Mutating a minibinder against Bacillus dUTPase

The surface this minibinder covered on Bacillus dUTPase consisted of an exposed strand and the helices beside it, with hydrophobic side chains bordered by charged ones. The 65-residue starting design paired its own strand with the target's and laid two helices alongside.

Target sequence: MNINKLFKMQESFDERVLKDKGLSREETFQLRILAFIDEVAECMKEWRVFKFWSNDREPRTEVPTGEITVLSDGFEIEVCKNPLLEEYVDGLHFAISLCIDMDVNITLPVAIYCSDVTEQFFEIFALAVQLKNESTAMRADILLSHYLGLGEMLGFKLEEIERAYIEKNQVNHIRQDNGY

Starting binder: GLTEEQLDRIAETGGSELFQRFARARAGLAPDAPEAVRIPLSPKSLKVFRRAMDAYLAELLRRNQ

Computed backbone of the complex, before any changes:
Amino acid sequence: MNINKLFKMQESFDERVLKDKGLSREETFQLRILAFIDEVAECMKEWRVFKFWSNDREPRTEVPTGEITVLSDGFEIEVCKNPLLEEYVDGLHFAISLCIDMDVNITLPVAIYCSDVTEQFFEIFALAVQLKNESTAMRADILLSHYLGLGEMLGFKLEEIERAYIEKNQVNHIRQDNGY
Amino acid sequence: GLTEEQLDRIAETGGSELFQRFARARAGLAPDAPEAVRIPLSPKSLKVFRRAMDAYLAELLRRNQ
């Protein structure tokens, strides 16, 4: 994963949105923490394992779109989407955005994780609230590191996450072009 | 041992550089290693990690005043 490339891409998009809305980084910082928390909750919603009341507790990583792709040998396969990865990447967008505010300078990613996904989600929420209460570069770096750790636990490779981030950043720019 | 230059950089980054060096040292990597750092913890250790890092940073900054 080229983490510096992702930071530059995020900074460019953030500056665009802030300019278009006439807002500053400082005045939106706490709102972006809430947006991060919201996206982590959406990621947890697609993870589904915490839904002890449901018979359907499987992570949503392969959901049919209804589209068909024809392979070179003439075989047809159904195109699938990965909602868990999509929501995970939305959270990564905000985690990086918060690190930019704190002047976090990273050349290599750090992934901090355990074997208990429930505990990982709780710790990420606690770190987000802690960043709101005591905003430092170390806390933002640790938050991002725990969020990348969640990606490892969910079975996503850093290269896969990077590709999904880049794709989503392009979509976000297009939405901004259309008055989103 | 941290040098004065290293301590100044840590102060400027709000402890981010210290965290990065700690992460590499725990993974057995050199300070300038090109590899991604993976830090597996027990669920119990994950729960207290942020407090341990805060205490570690505060201790190092105190010793170098």

All structures and mutation effects here came from calculation, and none was measured in the lab. Each design was made from the best design so far and compared with it.

1. A23F sharply reduced predicted binding. Ala23, in the binder's first helix, had rested against target Val110, and with phenylalanine there the binder could not be placed reliably. The ring may have been too large for a space that suited a methyl group, so alanine stayed.

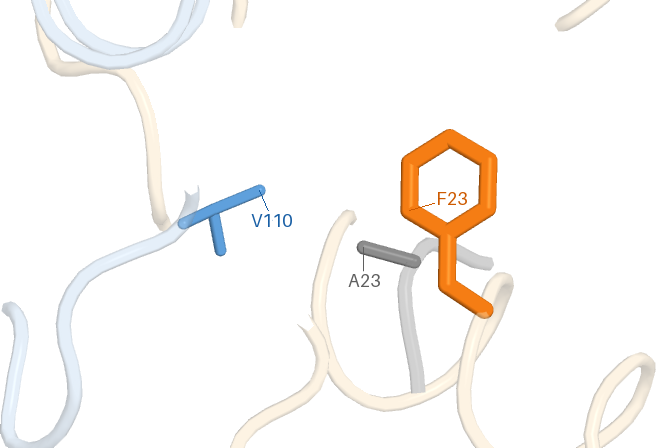
A23F is overlaid on the earlier pose beside target Val110, with the old side chain in gray, the new one in orange and the target residue in blue. In every panel, a dashed line is a polar contact in that particular model; the text follows the consensus of the predictions, so the two can differ.

2. A36G scored far below the starting design and was dropped. Ala36, in the loop leading into the binder's strand, had touched target Pro109, whereas the glycine variant gave no trustworthy complex. Losing the methyl group probably both removed that contact and loosened the backbone next to the paired strands.

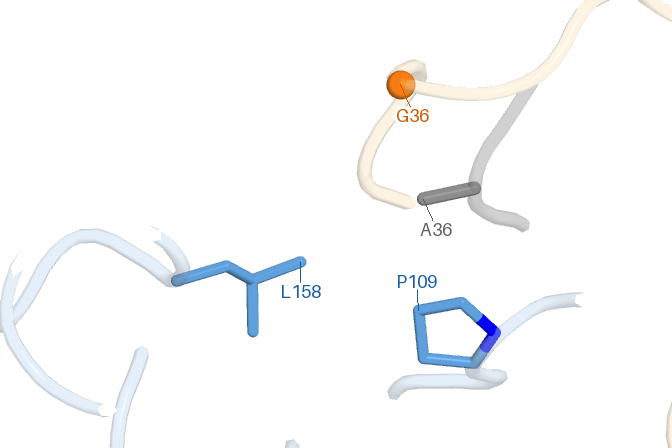
A36G is laid onto the earlier pose near target Pro109 and Leu158.

3. With V37A/L46F, predicted affinity fell steeply. Binder Val37 had made backbone hydrogen bonds to target Pro109 and Ala111 and leaned on Val110. Leu46, in the second helix, had nestled among target Cys114, Glu119, Gln120, Glu123 and His146. No dependable pose emerged, and neither mutation was kept. Alanine's weaker preference for strands, crowding by phenylalanine, or both could have been responsible.

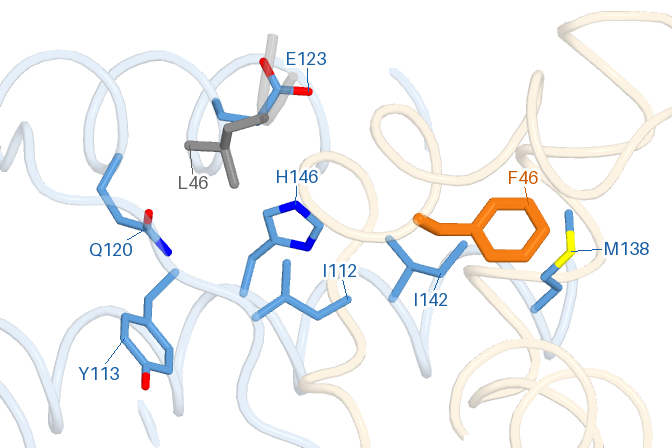
L46F is superimposed on the earlier pose among target residues including Ile112, Gln120, Glu123 and His146.

4. G28S greatly improved predicted binding and gave the best design so far. Neither residue at this loop position made steady contact with the target, but the binder shifted. Its Phe22 now met target Asp141 and Ile142, and its Arg26 reached Ile106. Binder Gly14 lost a backbone hydrogen bond to target Met138, while binder Ser16 let go of Ala137 and Asp141. Serine allows fewer backbone conformations than glycine, so it may have acted indirectly by repositioning the first helix.

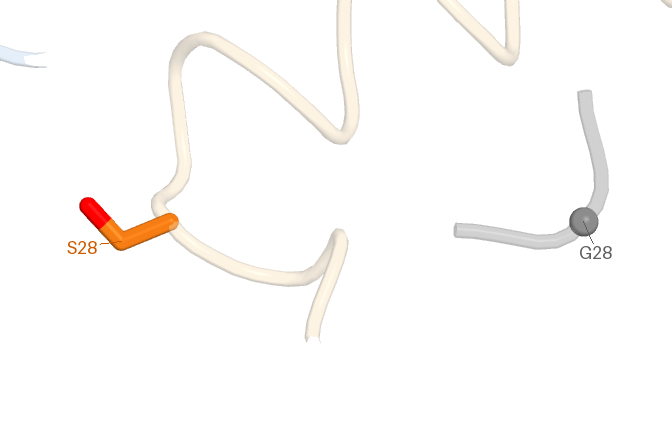
G28S is shown with the old binder laid onto the new pose and no target residue close enough to draw.

5. M53Y was inferior by the score and was set aside. Met53, in the binder's second helix, had lain against target Met138 and Ile142. Tyrosine kept both and added Arg139, but binder Phe49 lost its contact with Ile142. The rigid ring may have disturbed packing that the flexible methionine allowed.

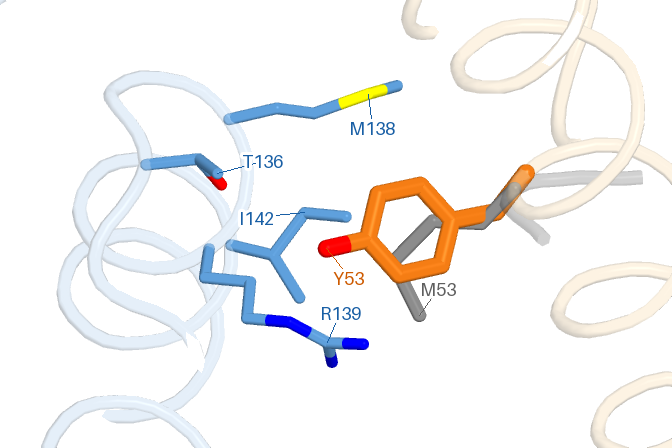
M53Y is shown with target Thr136, Met138, Arg139 and Ile142.

6. R38L lowered predicted affinity, so arginine was retained. From the binder's strand, Arg38 had lain against target Tyr113, hydrogen-bonded to it and formed a salt bridge with Glu152. Leucine touched both residues but could make neither polar interaction. New contacts from binder Phe22, Arg26 and Ala33 apparently did not compensate.

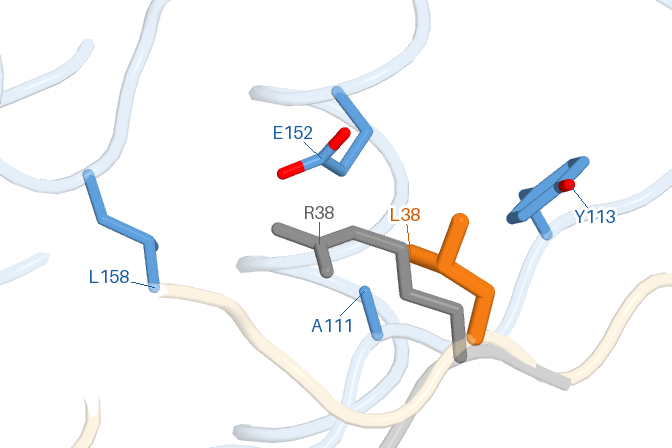
R38L appears alongside target Ala111, Tyr113, Glu152 and Leu158.

7. P40K/L57I scored above the best design so far, and both mutations were carried forward. Lys40 in the binder's strand only grazed target Tyr113, as proline had, and Ile57 in the second helix kept leucine's contacts with target Met138 and Arg139. Binder Leu61 gained a contact with target Glu134, while binder Ala33 and Ile39 lost some packing and Arg38 lost its hydrogen bond. Replacing proline may have relaxed the strand, but neither mutation was tested alone.

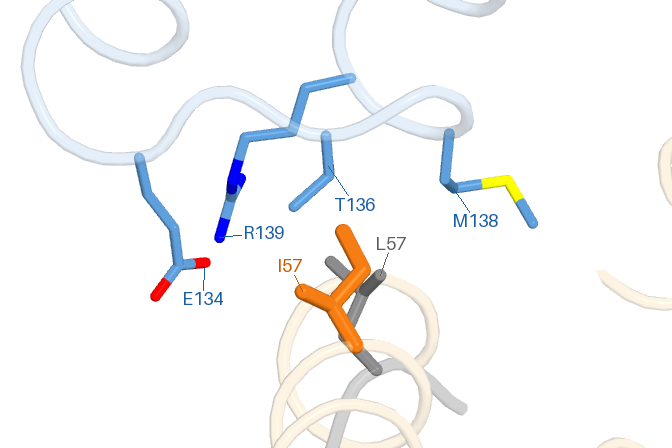
L57I is shown near target Glu134, Thr136, Met138 and Arg139.

8. A25M/R38K was expected to hurt binding badly and was discarded. Ala25 in the first helix had brushed target Leu108 and Val110, and methionine brushed only Val110. Binder Lys38 preserved both the packing against target Tyr113 and the salt bridge to Glu152. These small contact changes did not explain so large a drop.

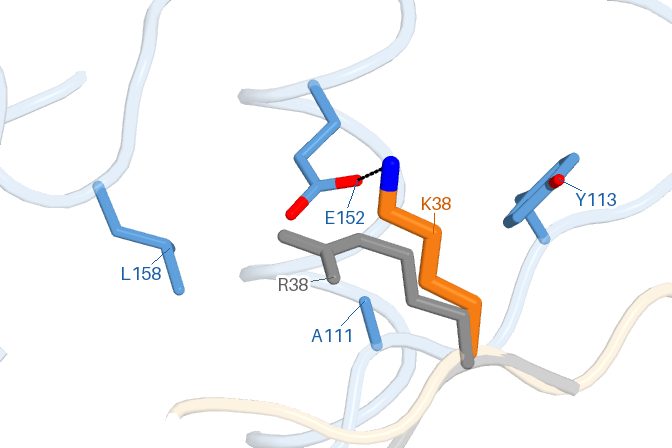
R38K is drawn with target Ala111, Tyr113, Glu152 and Leu158.

9. Predicted binding was reduced by L46M/I57M, and neither mutation stayed. In the second helix, residue 46 traded target Glu123 for Cys114, and residue 57 kept Met138 but lost Arg139. Binder Met53 gained target Met138, but the salt bridge from binder Asp54 to Arg139 disappeared, as did the contact from binder Leu61 to Glu134. The branched side chains may have seated this helix better than two flexible methionines.

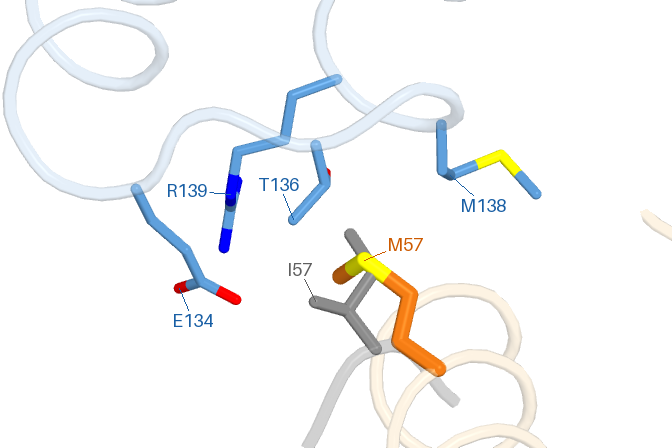
I57M appears with target Glu134, Thr136, Met138 and Arg139.

10. A36E/M53L scored below the best design so far and was not kept. Glu36 in the binder's loop still touched target Pro109 and added Leu158, but it brought a negative charge close to Glu152. Binder Leu53 contacted target Met138 as well as Ile142, and binder Arg26, Val37 and Arg38 also gained contacts. Charge repulsion could have outweighed those gains, although the leucine may have contributed to the loss.

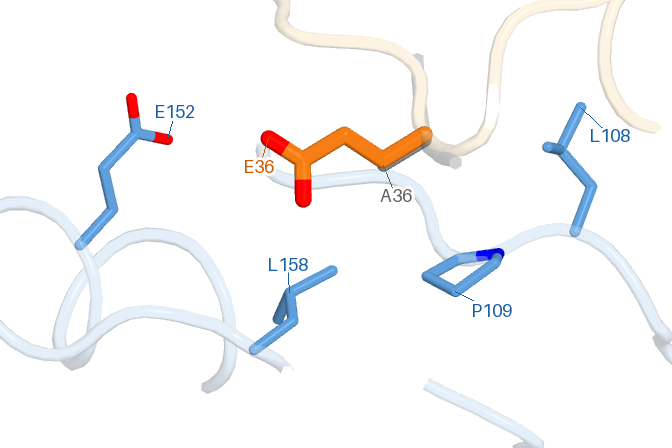
A36E is shown among target Leu108, Pro109, Glu152 and Leu158.

11. Predicted affinity rose with A33P/R50N, which became the best design so far. Ala33 in the binder's loop had skimmed target Leu108, whereas proline made no lasting contact. In the second helix, Asn50 replaced arginine's salt bridge to target Glu123 with a hydrogen bond, and neighboring Phe49 gained a contact with target Ile112. A stiffer loop or a closer fit around the shorter side chain might account for the gain.

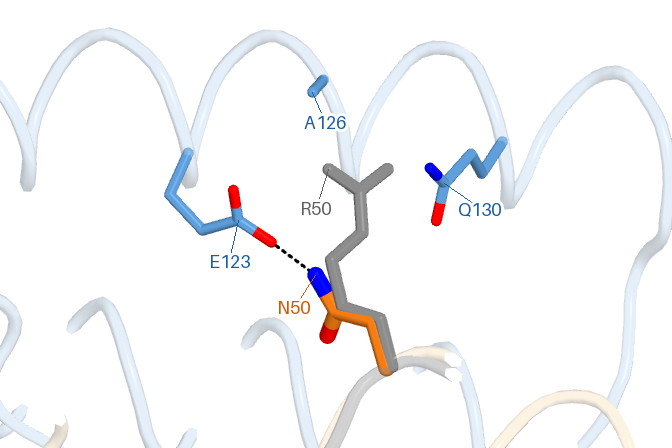
R50N is drawn beside target Glu123, Ala126 and Gln130.

12. I57F was expected to hurt binding, and isoleucine remained. The ring kept the contacts with target Met138 and Arg139 and added Thr136. However, binder Phe22 lost target Met138 and binder Leu61 lost target Glu134, which suggested that extra bulk here pushed other parts of the binder away.

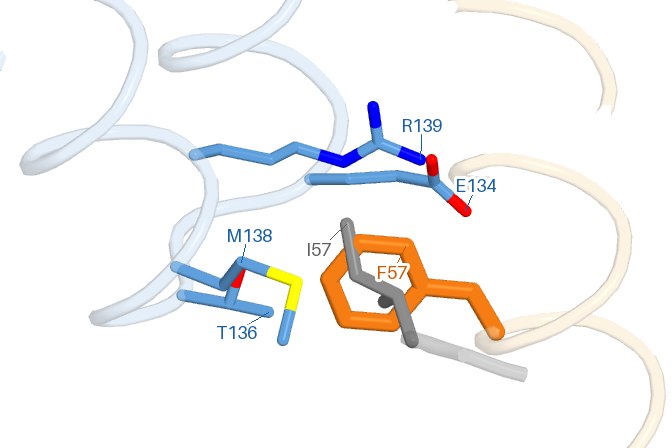
I57F is shown next to target Glu134, Thr136, Met138 and Arg139.

13. I10L/L61E left predicted binding essentially unchanged and was not adopted. Position 10 in the first helix had no consistent target contact with either side chain. In the second helix, Leu61 had rested on target Glu134, while glutamate only grazed Thr136. That leucine contact therefore seemed dispensable, unless the two mutations offset each other.

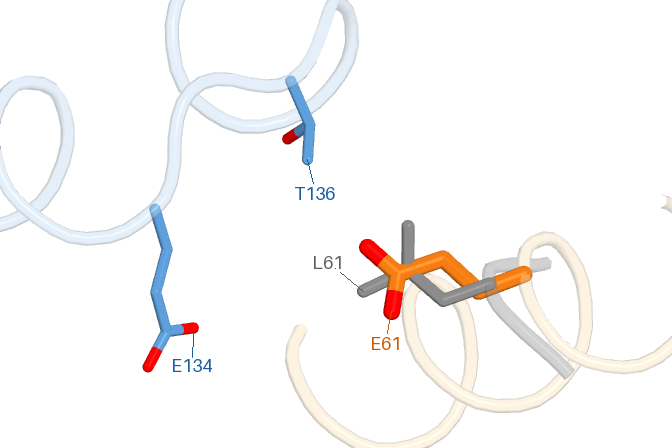
L61E appears near target Glu134 and Thr136.

14. P34A/R38F was far inferior by the score and was rejected. Pro34 in the binder's loop had lightly touched target Leu108, and alanine made no steady contact. Binder Arg38 had been packed against and hydrogen-bonded to target Tyr113, with a salt bridge to Glu152. Phenylalanine instead lay against Ala111, Glu152 and Leu158. The lost polar interactions were a plausible cost, as was a more flexible loop.

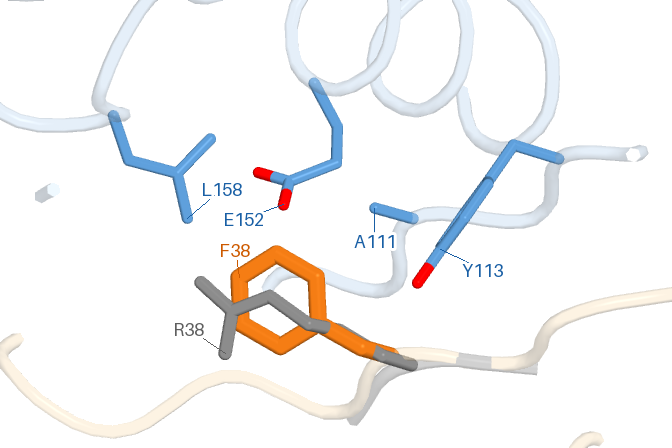
R38F is shown with target Ala111, Tyr113, Glu152 and Leu158.

15. F22H/N50D strongly reduced predicted binding, and neither mutation was kept. Phe22 in the first helix had contacted target Val110, Ile112, Met138, Asp141 and Ile142, and binder Asn50 had hydrogen-bonded to target Glu123. The variant yielded no reliable pose. Histidine may have been too polar for that largely hydrophobic patch, and aspartate may have repelled Glu123.

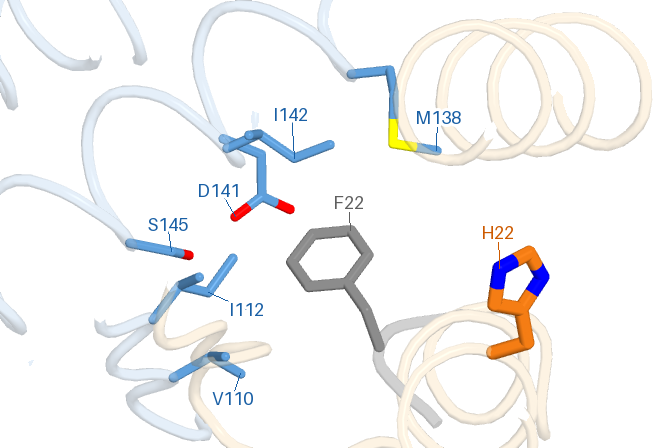
F22H is overlaid on the earlier pose with target Val110, Ile112, Met138, Asp141, Ile142 and Ser145.

The best design overall was design 11, carrying G28S/A33P/P40K/R50N/L57I. It scored far above the starting design, and its interface was predicted with confidence.

Final binder: GLTEEQLDRIAETGGSELFQRFARARASLAPDPPEAVRIKLSPKSLKVFNRAMDAYIAELLRRNQ

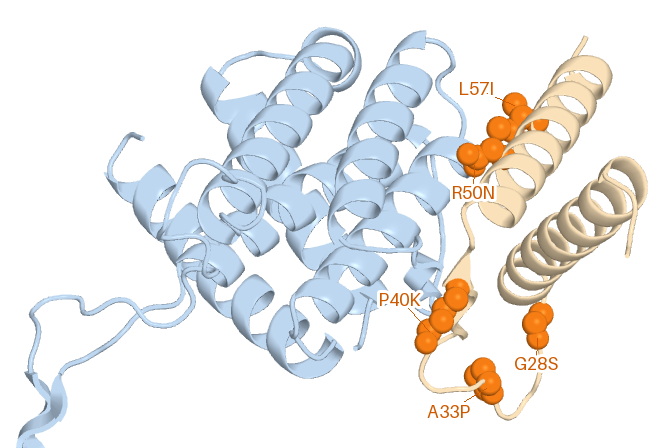
The whole final complex is shown with the target in pale blue, the binder in pale orange and the side chains that differ from the start as orange spheres.

The predictions favored a binder whose strand, through Val37, Ile39 and Leu41, paired with the backbone of target Pro109, Ala111 and Tyr113. Arginine was preferred at binder position 38, where it engaged target Tyr113 and Glu152. Beside the strand, binder Phe22, Phe49, Met53 and Ile57 covered the hydrophobic patch formed by target Val110, Ile112, Met138 and Ile142. Polar partners lined the rim, with binder Arg26, Asn50 and Asp54 meeting target Asp141, Glu123 and Arg139, respectively. Serine was strongly favored over glycine at loop position 28, despite making no steady contact.

Single mutations argued against aromatic rings at binder positions 23, 53 and 57, glycine at 36 and leucine at 38. Paired mutations argued, less directly, against acidic residues at 36 and 50 near the target's glutamates, histidine at 22, and replacing Val37 or Leu46. In these models, a side chain that added a contact while costing other binder residues theirs was a poor trade.